# Mutating an antibody Fv against a polymer-forming cytoskeletal protein

The target is a polymer-forming cytoskeletal protein from Verrucomicrobiota, possibly a single domain of it, with the sequence: MKSAEKMCLMPGCELRGEIFAKEDGWVGGRFFGTMVVSGRLVLSRSAEVQGILVAGSMDVELGARVQGMCFIGPQGITEWKRYRETRSSE

The binder is an antibody Fv, numbered sequentially along each chain, which starts as: VH: QVQLVESGGGVVQPGRSLRLSCAASGFDVDYVDMHWIRQSPGKGLEWVAIIEAVGDDIYYADSVKGRFTISRDNSKNTLYLQMNSLRAEDTAVYYCAKSDDFLLDPGSGMNVWGQGTTVTVSS VL: DIQMTQSPSTLSTSVGDRVTITCRASQSIYKLLAWYQQKPGKAPKLLIYKASTLESGVPSRFSGSGSGTEFTLTISSLQPDDFATYYCQQSRRGYTFGQGTKLEIK

Co-folded model of the target and the binder:
């Protein structure tokens, strides 16, 4: 798992796995996996995301592509942890 | 080089307080789950408290809830355990430990432990 | 609350033996189980997590299996360094350790 205060995935870059950012995040590249951003997550026009997104808030620019589940808002992390616990029972 | 070092243990009378410290090196305490665990001859290993990296959620064992407080100071890269209203049954070696939070699949083990610090509560 | 019970409490054995230690949970913990090794005067050392995943740097003679309520730790050929106390630990509901299994030289 990668962790940072802030994260920025530039256009042309690809990241697979799990990432946690304590503040904000910006995505312009390709991401596959689980991304948890405590603050604001921005998906730019070039973003391609597949998997699980968790954030305090999310702005999606026209052109961004998102496939999967989103847990967004003040309760986003809490709801994602509940989902994660339910998955563990299976 | 990943390391945890506990300090602050000692001999105290029942009803008194102690504060344990756990200094971390080689990683940041606010990016992993941090635990306190204690071990005594009579009760073996007993988990005490956790502060989670994602969301900063805090949980306690029932035996210490209301008396102990876990916290961390990220600027000093240090975890703390404030122990109030100490009882004889709190006598133990106290360890701090970290576990990694796998975002999709929890259940990582406690993969780095300190050496322990001894707390003795007796009259 | 999930109680963890280990068996046997003590095992006398010889270098080269195959050793199996059992851990039982009072209710299903799925695969949320870890195994630790502890030597006198030292902190516990993680061996296995998620029932069967070997921690980095742990010798391959250690293996874990099980799910639900019954789990085993196996040492395929015991080495002198393996004489220690072994603990299981669940992480489904809080964190609960077993009482330990002491592995002694025969």
């Amino acid at each position: 798992m990668k962790s940072a205060e802030k994260m920025c995935l530039m256009p042309g870059c690809e990241l697979r796995g799990e990432i946690f950012a304590k503040e904000d995040g910006w995505v312009g590249g390709r991401f596959f996996g689980t991304m948890v951003v405590s603050g604001r997550l921005v998906l730019s026009r070039s973003a391609e995301v597949q998997g699980i997104l968790v954030a305090g808030s999310m702005d999606v620019e026209l052109g961004a592509r998102v496939q999967g589940m989103c847990f967004i808002g003040p309760q986003g992390i809490t709801e994602w942890k509940r989902y994660r616990e339910t998955r563990s029972s299976e | 080089q990943v390391q945890l070092v506990e300090s602050g243990g000692g001999v105290v009378q029942p009803g008194r307080s102690l504060r344990l410290s756990c200094a971390a090196s080689g990683f940041d305490v606010d990016y992993v789950d941090m635990h306190w665990i204690r071990q005594s001859p009579g009760k073996g290993l007993e988990w005490v408290a956790i502060i989670e990296a994602v969301g900063d959620d805090i949980y306690y064992a029932d035996s210490v809830k209301g008396r102990f407080t876990i916290s961390r100071d990220n600027s000093k890269n240090t975890l703390y355990l404030q122990m109030n209203s100490l009882r004889a049954e709190d006598t133990a070696v106290y360890y701090c430990a970290k576990s990694d939070d796998f975002l999709l699949d929890p259940g990582s083990g406690m993969n780095v432990w300190g050496q322990g610090t001894t707390v003795t509560v007796s009259s | 609350d999930i109680q963890m019970t280990q068996s046997p409490s003590t095992l006398s054995t010889s270098v080269g033996d195959r050793v199996t230690i059992t851990c039982r949970a009072s209710q299903s913990i799925y695969k949320l189980l870890a195994w630790y090794q502890q030597k006198p005067g030292k902190a516990p050392k993680l061996l296995i997590y998620k029932a069967s995943t070997l921690e980095s740097g742990v010798p391959s003679r250690f293996s874990g299996s099980g799910s639900g309520t019954e789990f085993t730790l196996t040492i395929s050929s015991l080495q002198p360094d393996d004489f220690a106390t072994y603990y299981c630990q669940q992480s489904r509901r809080g964190y609960t350790f077993g009482q330990g299994t002491k592995l002694e030289i025969k």

The target site spans strands (E18, I19, F20, T34, V36), a helical face (I77, W80, K81, R84, E85, S88, S89) and loops (M1, S3, A4, E5, K22). Every structure and binding outcome here comes from computation rather than experiment. Each design is made from, and compared with, the best so far, called the parent.

## Heavy-chain D30L, L103K, L104Y and P106A

These mutations push predicted binding sharply downward. No reliable pose emerges, so only the parent's contacts offer clues. There, heavy-chain D30 forms a salt bridge with target K22, and heavy-chain L103 lies against target M1, E18, T34, V36 and W80. Losing the bridge and putting lysine into a largely nonpolar patch may both hurt.

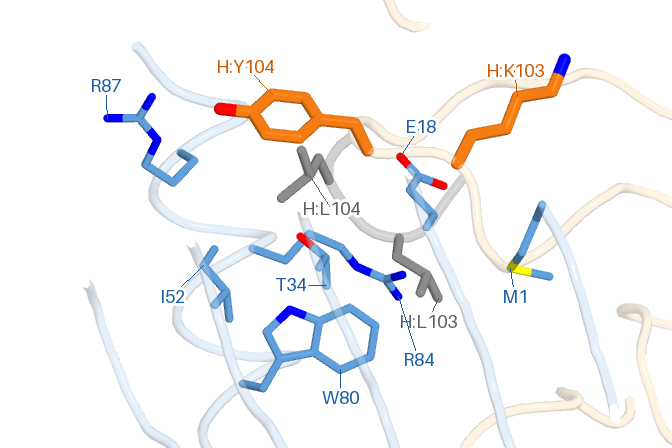
Heavy-chain L103K and L104Y are overlaid on the parent's pose near target E18, T34 and W80, with old side chains gray, new ones orange and target residues blue. Only one of the repeated predictions is pictured each time, with dashes for its possible hydrogen bonds; the text goes by what most predictions agree on, which may be fewer bonds.

## Heavy-chain Y31S, V54Y and L104V with light-chain L32V

Given these mutations, the design is expected to fall far short of the parent, and its placement is uncertain. Serine probably cannot replace the heavy-chain Y31 ring against target S3, A4 and K22. Tyrosine may also crowd the space that heavy-chain V54 fills beside target F20, I77 and K81.

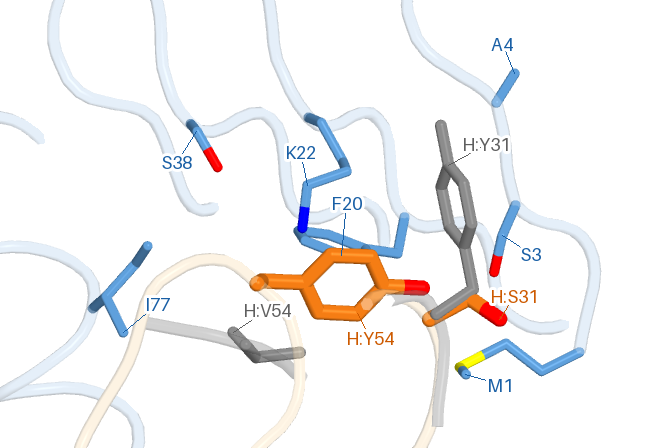
Heavy-chain V54Y and Y31S are overlaid on the parent's pose near target S3, F20, K22 and I77.

## Heavy-chain D101L

With D101L, predicted binding goes up, and this design becomes the parent. The aspartate in CDR-H3 forms a salt bridge with target R84, whereas leucine rests against target M1 and F20. The backbone of heavy-chain L103 also gains a hydrogen bond to target R84. Covering nonpolar surface plausibly outweighs the ion pair, especially as the arginine finds another partner.

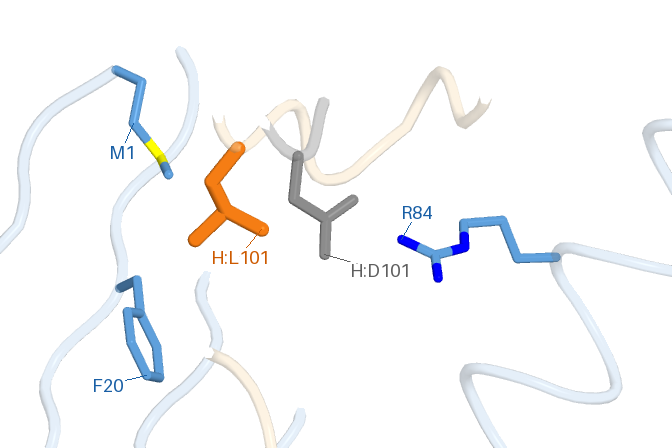
Heavy-chain D101L is shown with target M1, F20 and R84.

## Heavy-chain D30N, D57N and L103Y with light-chain Y30Q

This design is predicted to bind far worse and has no dependable pose. Neutralizing heavy-chain D57 removes its salt bridge with target K81, and tyrosine may be too bulky where heavy-chain L103 meets target V36 and W80. Neither effect is isolated.

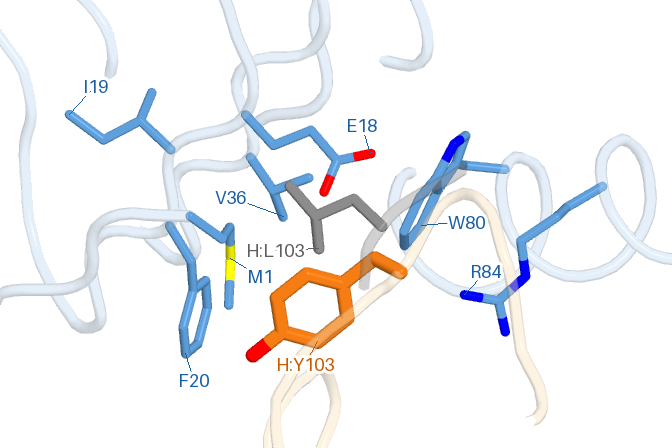
Heavy-chain L103Y is shown with target E18, F20, V36 and W80.

## Heavy-chain I58T, L101D and S108T with light-chain R92S

Together these mutations drive computed binding steeply downward, leaving the pose unresolved. Of the residues replaced, only heavy-chain L101 steadily touches the target, at M1 and F20. Its reversion to aspartate is therefore the likeliest cause.

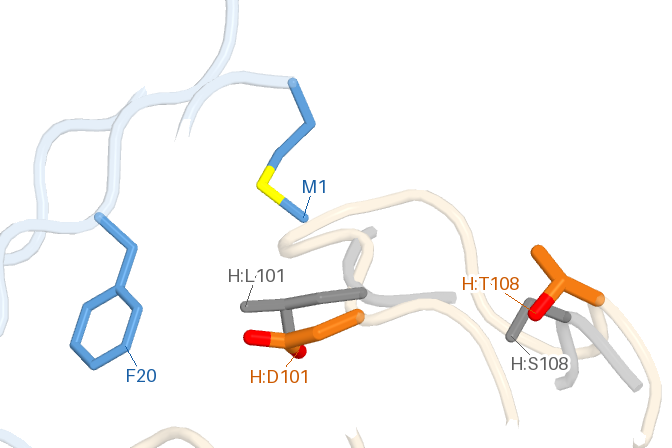
Heavy-chain L101D and S108T are shown with target M1 and F20.

## Heavy-chain Y31H

Given Y31H alone, the design is expected to trail the parent by a wide margin. The tyrosine in CDR-H1 contacts target S3, A4, F20 and K22 and hydrogen-bonds to target E5. The smaller histidine may fail to sustain these contacts in this parent, although there is no trustworthy pose to confirm it.

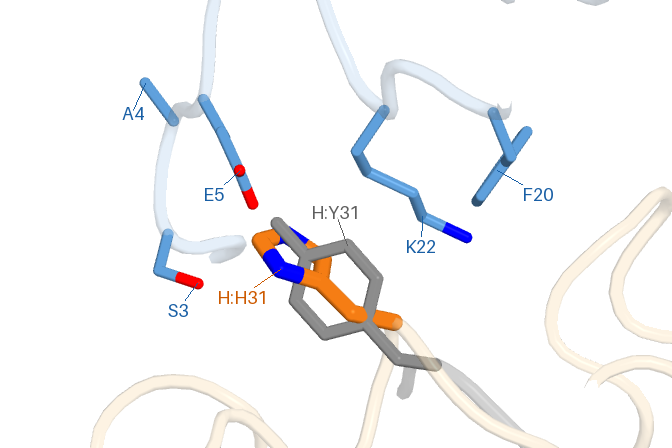
Heavy-chain Y31H is shown with target S3, A4, E5, F20 and K22.

## Heavy-chain Y31M, V54L and L101Y with light-chain Y30K

When these mutations are made, predicted binding drops greatly and the complex cannot be modelled reliably. All three heavy-chain positions touch target F20 in the parent, so reshaping them together may spoil the fit around that ring. Methionine also lacks tyrosine's hydroxyl for bonding to target E5.

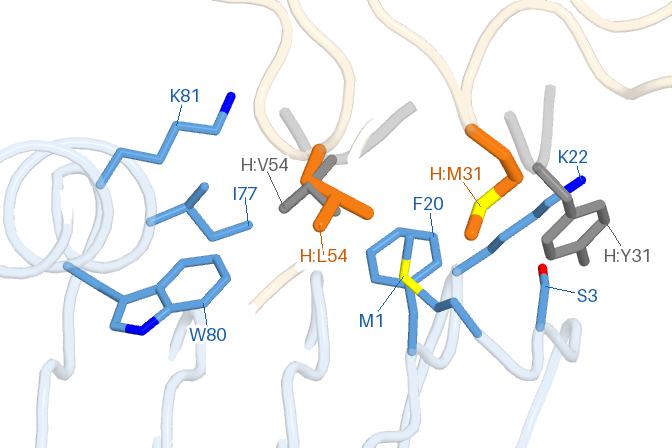
Heavy-chain Y31M and V54L are shown with target F20, K22, I77 and K81.

## Heavy-chain D30Y, D57L and L103E with light-chain Y30D

This design is computed to bind much worse, with no settled pose. Glutamate at heavy-chain 103 would put a negative charge beside target E18 and among nonpolar side chains, which is probably costly. The salt bridge from heavy-chain D57 to target K81 is also forfeited.

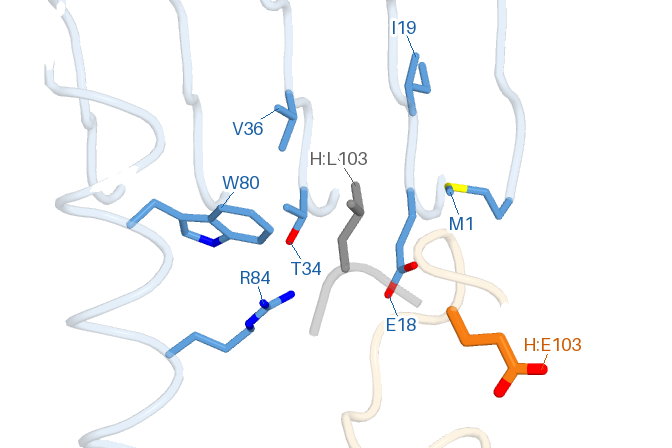
Heavy-chain L103E is overlaid on the parent's pose near target E18, V36 and W80.

## Heavy-chain Y31H, L104V and P106R with light-chain Y30H

These mutations push predicted binding upward, and all four are carried forward. Heavy-chain H31 gives up target F20 but hydrogen-bonds to target S3 and E5. Heavy-chain V104 keeps the backbone hydrogen bond to target E18 and adds packing there. Heavy-chain R106, like proline, lies against target R84, now with like charges close, and adds a salt bridge to target E85. Light-chain H30 only grazes target S89, where tyrosine covers both S88 and S89.

Since Y31H alone is strongly unfavorable, its companions apparently offset or alter its effect. The new salt bridge is one plausible contributor.

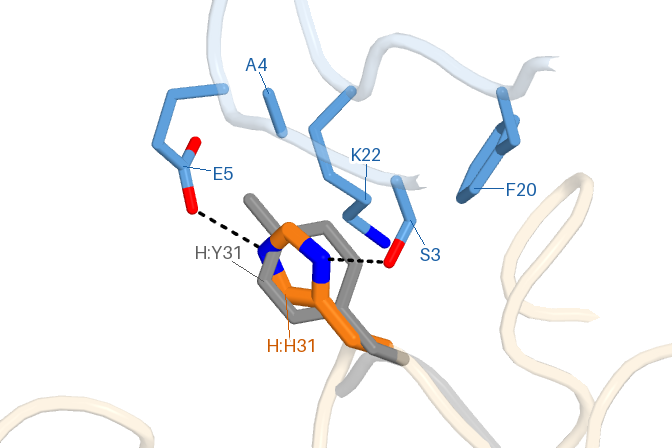
Heavy-chain Y31H is shown among target S3, A4, E5, F20 and K22.

## Heavy-chain V54I, F102P and S108Y

Given these mutations, the design is expected to surpass the parent, and it replaces it. Heavy-chain I54 retains valine's contacts and reaches target W80. Heavy-chain P102 meets target R84 through packing and a backbone hydrogen bond, where phenylalanine makes little contact, and heavy-chain Y108 newly touches target M1. These gains seem to outweigh a rearrangement at heavy-chain L103, which picks up target I19 but loses T34, W80 and its hydrogen bond to E18.

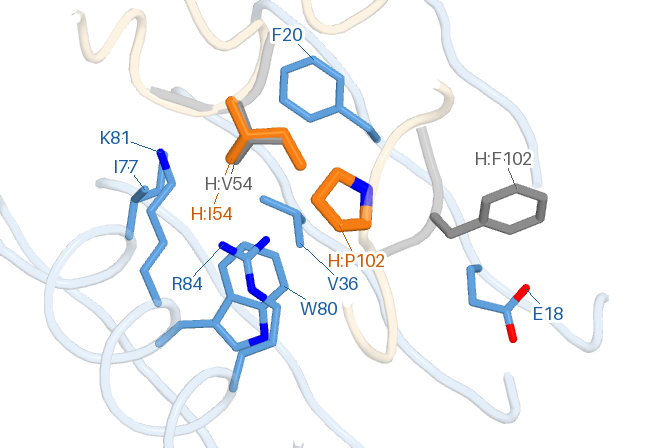
Heavy-chain V54I and F102P are shown with target F20, I77, W80, K81 and R84.

## Heavy-chain D56R, L101F and P102E with light-chain L32T

With these mutations, modelled binding goes far down. Reversing the charge of heavy-chain D56 breaks its salt bridge to target K22. That lysine gains a bridge to heavy-chain D30 but loses backbone hydrogen bonds from heavy-chain D30 and A53. Heavy-chain E102 also lacks proline's packing against target R84. The added reach of heavy-chain F101 to target S3 apparently cannot compensate.

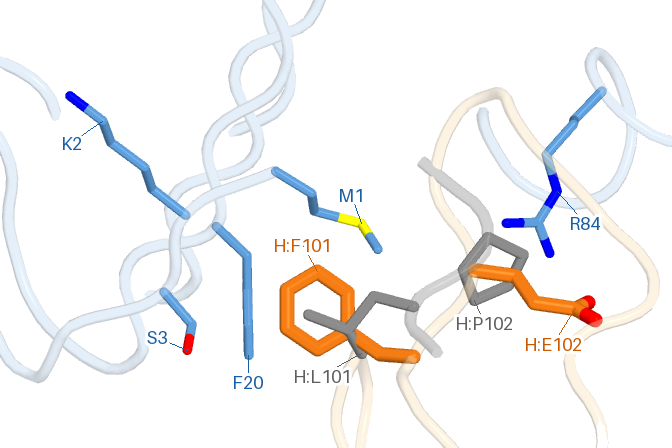
Heavy-chain L101F and P102E are shown with target M1, S3, F20 and R84.

## Heavy-chain H31E, D56H, L103M and R106H

This design is predicted to bind worse. Heavy-chain E31 exchanges histidine's hydrogen bonds to target S3 and E5 for a salt bridge with K22. Heavy-chain positions 56 and 106 lose their bridges to target K22 and E85, respectively. Because heavy-chain M103 preserves most of leucine's packing, the polar losses are the likelier explanation.

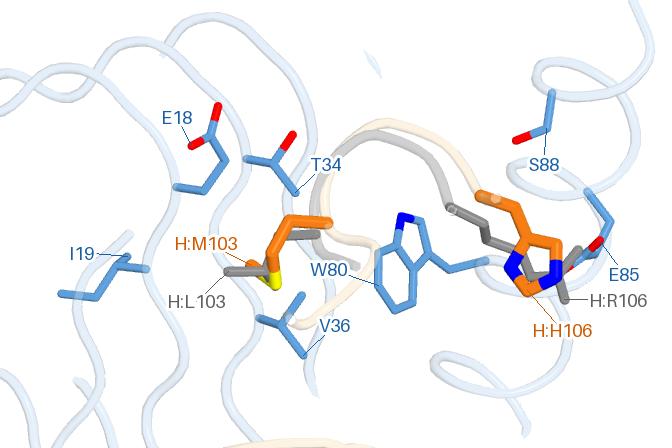
Heavy-chain L103M and R106H are shown with target E18, I19, V36 and E85.

## Heavy-chain V32A with light-chain I29V, R92P and R93N

These mutations move computed binding upward, giving a new parent. None of the new residues steadily touches the target, so their own contacts do not explain the gain. Elsewhere, heavy-chain L103 regains target W80 and light-chain H30 settles against target S88, suggesting an indirect effect on loop shape.

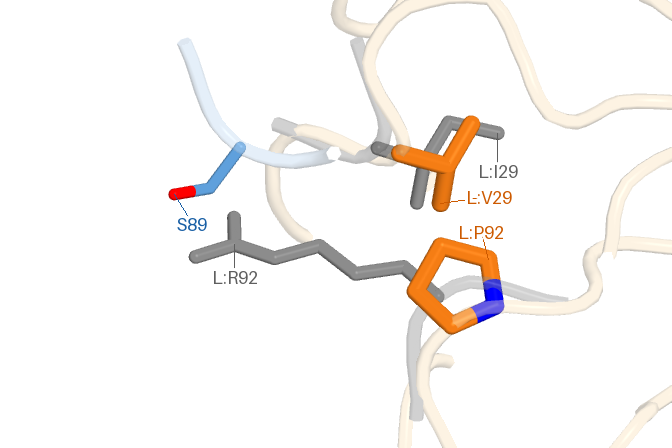
Light-chain R92P and I29V are shown with target S89.

## Heavy-chain H31Y with light-chain H30Y and L32F

Given these larger rings, binding is expected to fall far below the parent's. Heavy-chain Y31 reaches target F20 and bonds to the backbone of A4 and E5, but loses histidine's bonds to the S3 and E5 side chains. Light-chain Y30 loses the hydrogen bond to target S89, while light-chain F32 takes over contact with target S88. Heavy-chain L103 leaves target W80. The histidines' polar contacts may suit this parent better than added bulk.

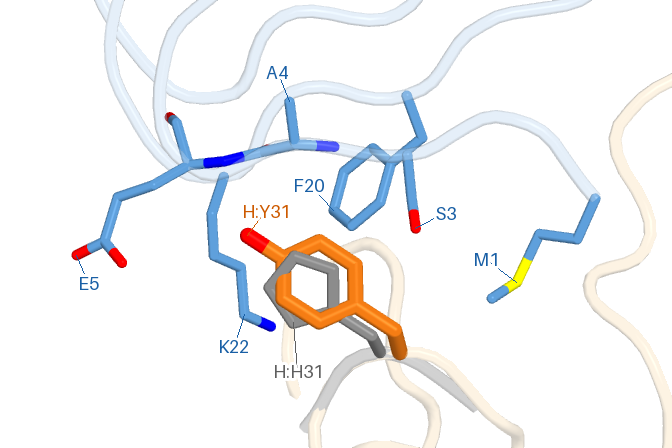
Heavy-chain H31Y is shown with target S3, A4, E5, F20 and K22.

## Heavy-chain D30N, D100V and L101I with light-chain H30Q

Once these mutations are made, predicted binding goes down sharply. The contacts explain little: heavy-chain N30 still holds target K22, heavy-chain I101 still meets target F20, and light-chain Q30 hydrogen-bonds to target S88 and S89. Adjacent β-branched residues at heavy-chain 100 and 101 might strain CDR-H3.

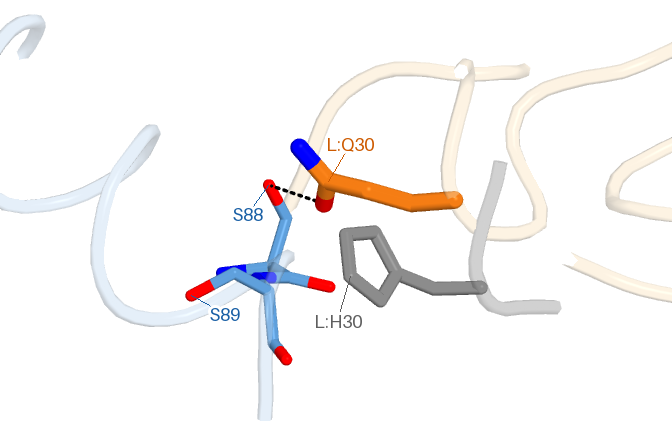
Light-chain H30Q is shown with target S88 and S89.

## The retained mutations and what the target favors

The best design carries heavy-chain Y31H, V32A, V54I, D101L, F102P, L104V, P106R and S108Y with light-chain I29V, Y30H, R92P and R93N. It is predicted to bind far better than the start, with a confidently modelled interface, and its sequence is: VH: QVQLVESGGGVVQPGRSLRLSCAASGFDVDHADMHWIRQSPGKGLEWVAIIEAIGDDIYYADSVKGRFTISRDNSKNTLYLQMNSLRAEDTAVYYCAKSDLPLVDRGYGMNVWGQGTTVTVSS VL: DIQMTQSPSTLSTSVGDRVTITCRASQSVHKLLAWYQQKPGKAPKLLIYKASTLESGVPSRFSGSGSGTEFTLTISSLQPDDFATYYCQQSPNGYTFGQGTKLEIK

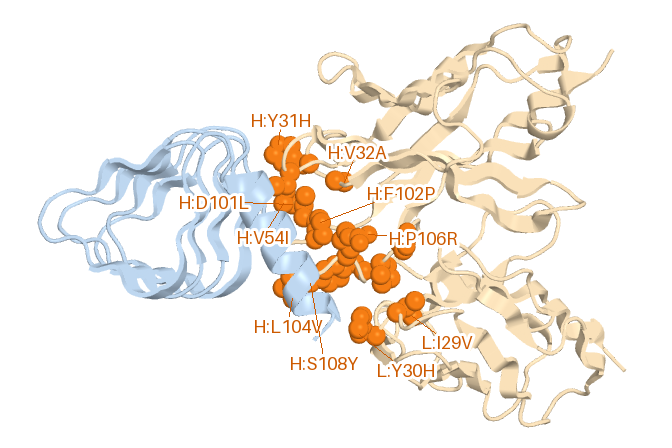
The final complex shows the target in pale blue and the binder in pale orange, with mutated side chains as orange spheres.

The predictions favor a center of medium-sized aliphatic side chains, with heavy-chain I54, L101 and L103 surrounding target F20 and extending to V36, I77 and W80. Only the benefit of heavy-chain L101 is established in isolation. Alongside them, compact heavy-chain P102 and V104 fit against target R84 and E18.

Around this center, they favor complementary charges: heavy-chain E52 and D57 for target K81, heavy-chain D56 for target K22, and heavy-chain R106 for target E85. Histidines supply hydrogen bonds at either end, from heavy-chain 31 to target S3 and E5 and from light-chain 30 to target S89, although the former is favored only in combination with other mutations.

The predictions discourage charged or aromatic residues at heavy-chain 103, aspartate at heavy-chain 101, and removal of the acids at heavy-chain 30, 56 and 57. Most of these cautions rest on grouped mutations, so each position's share remains an inference.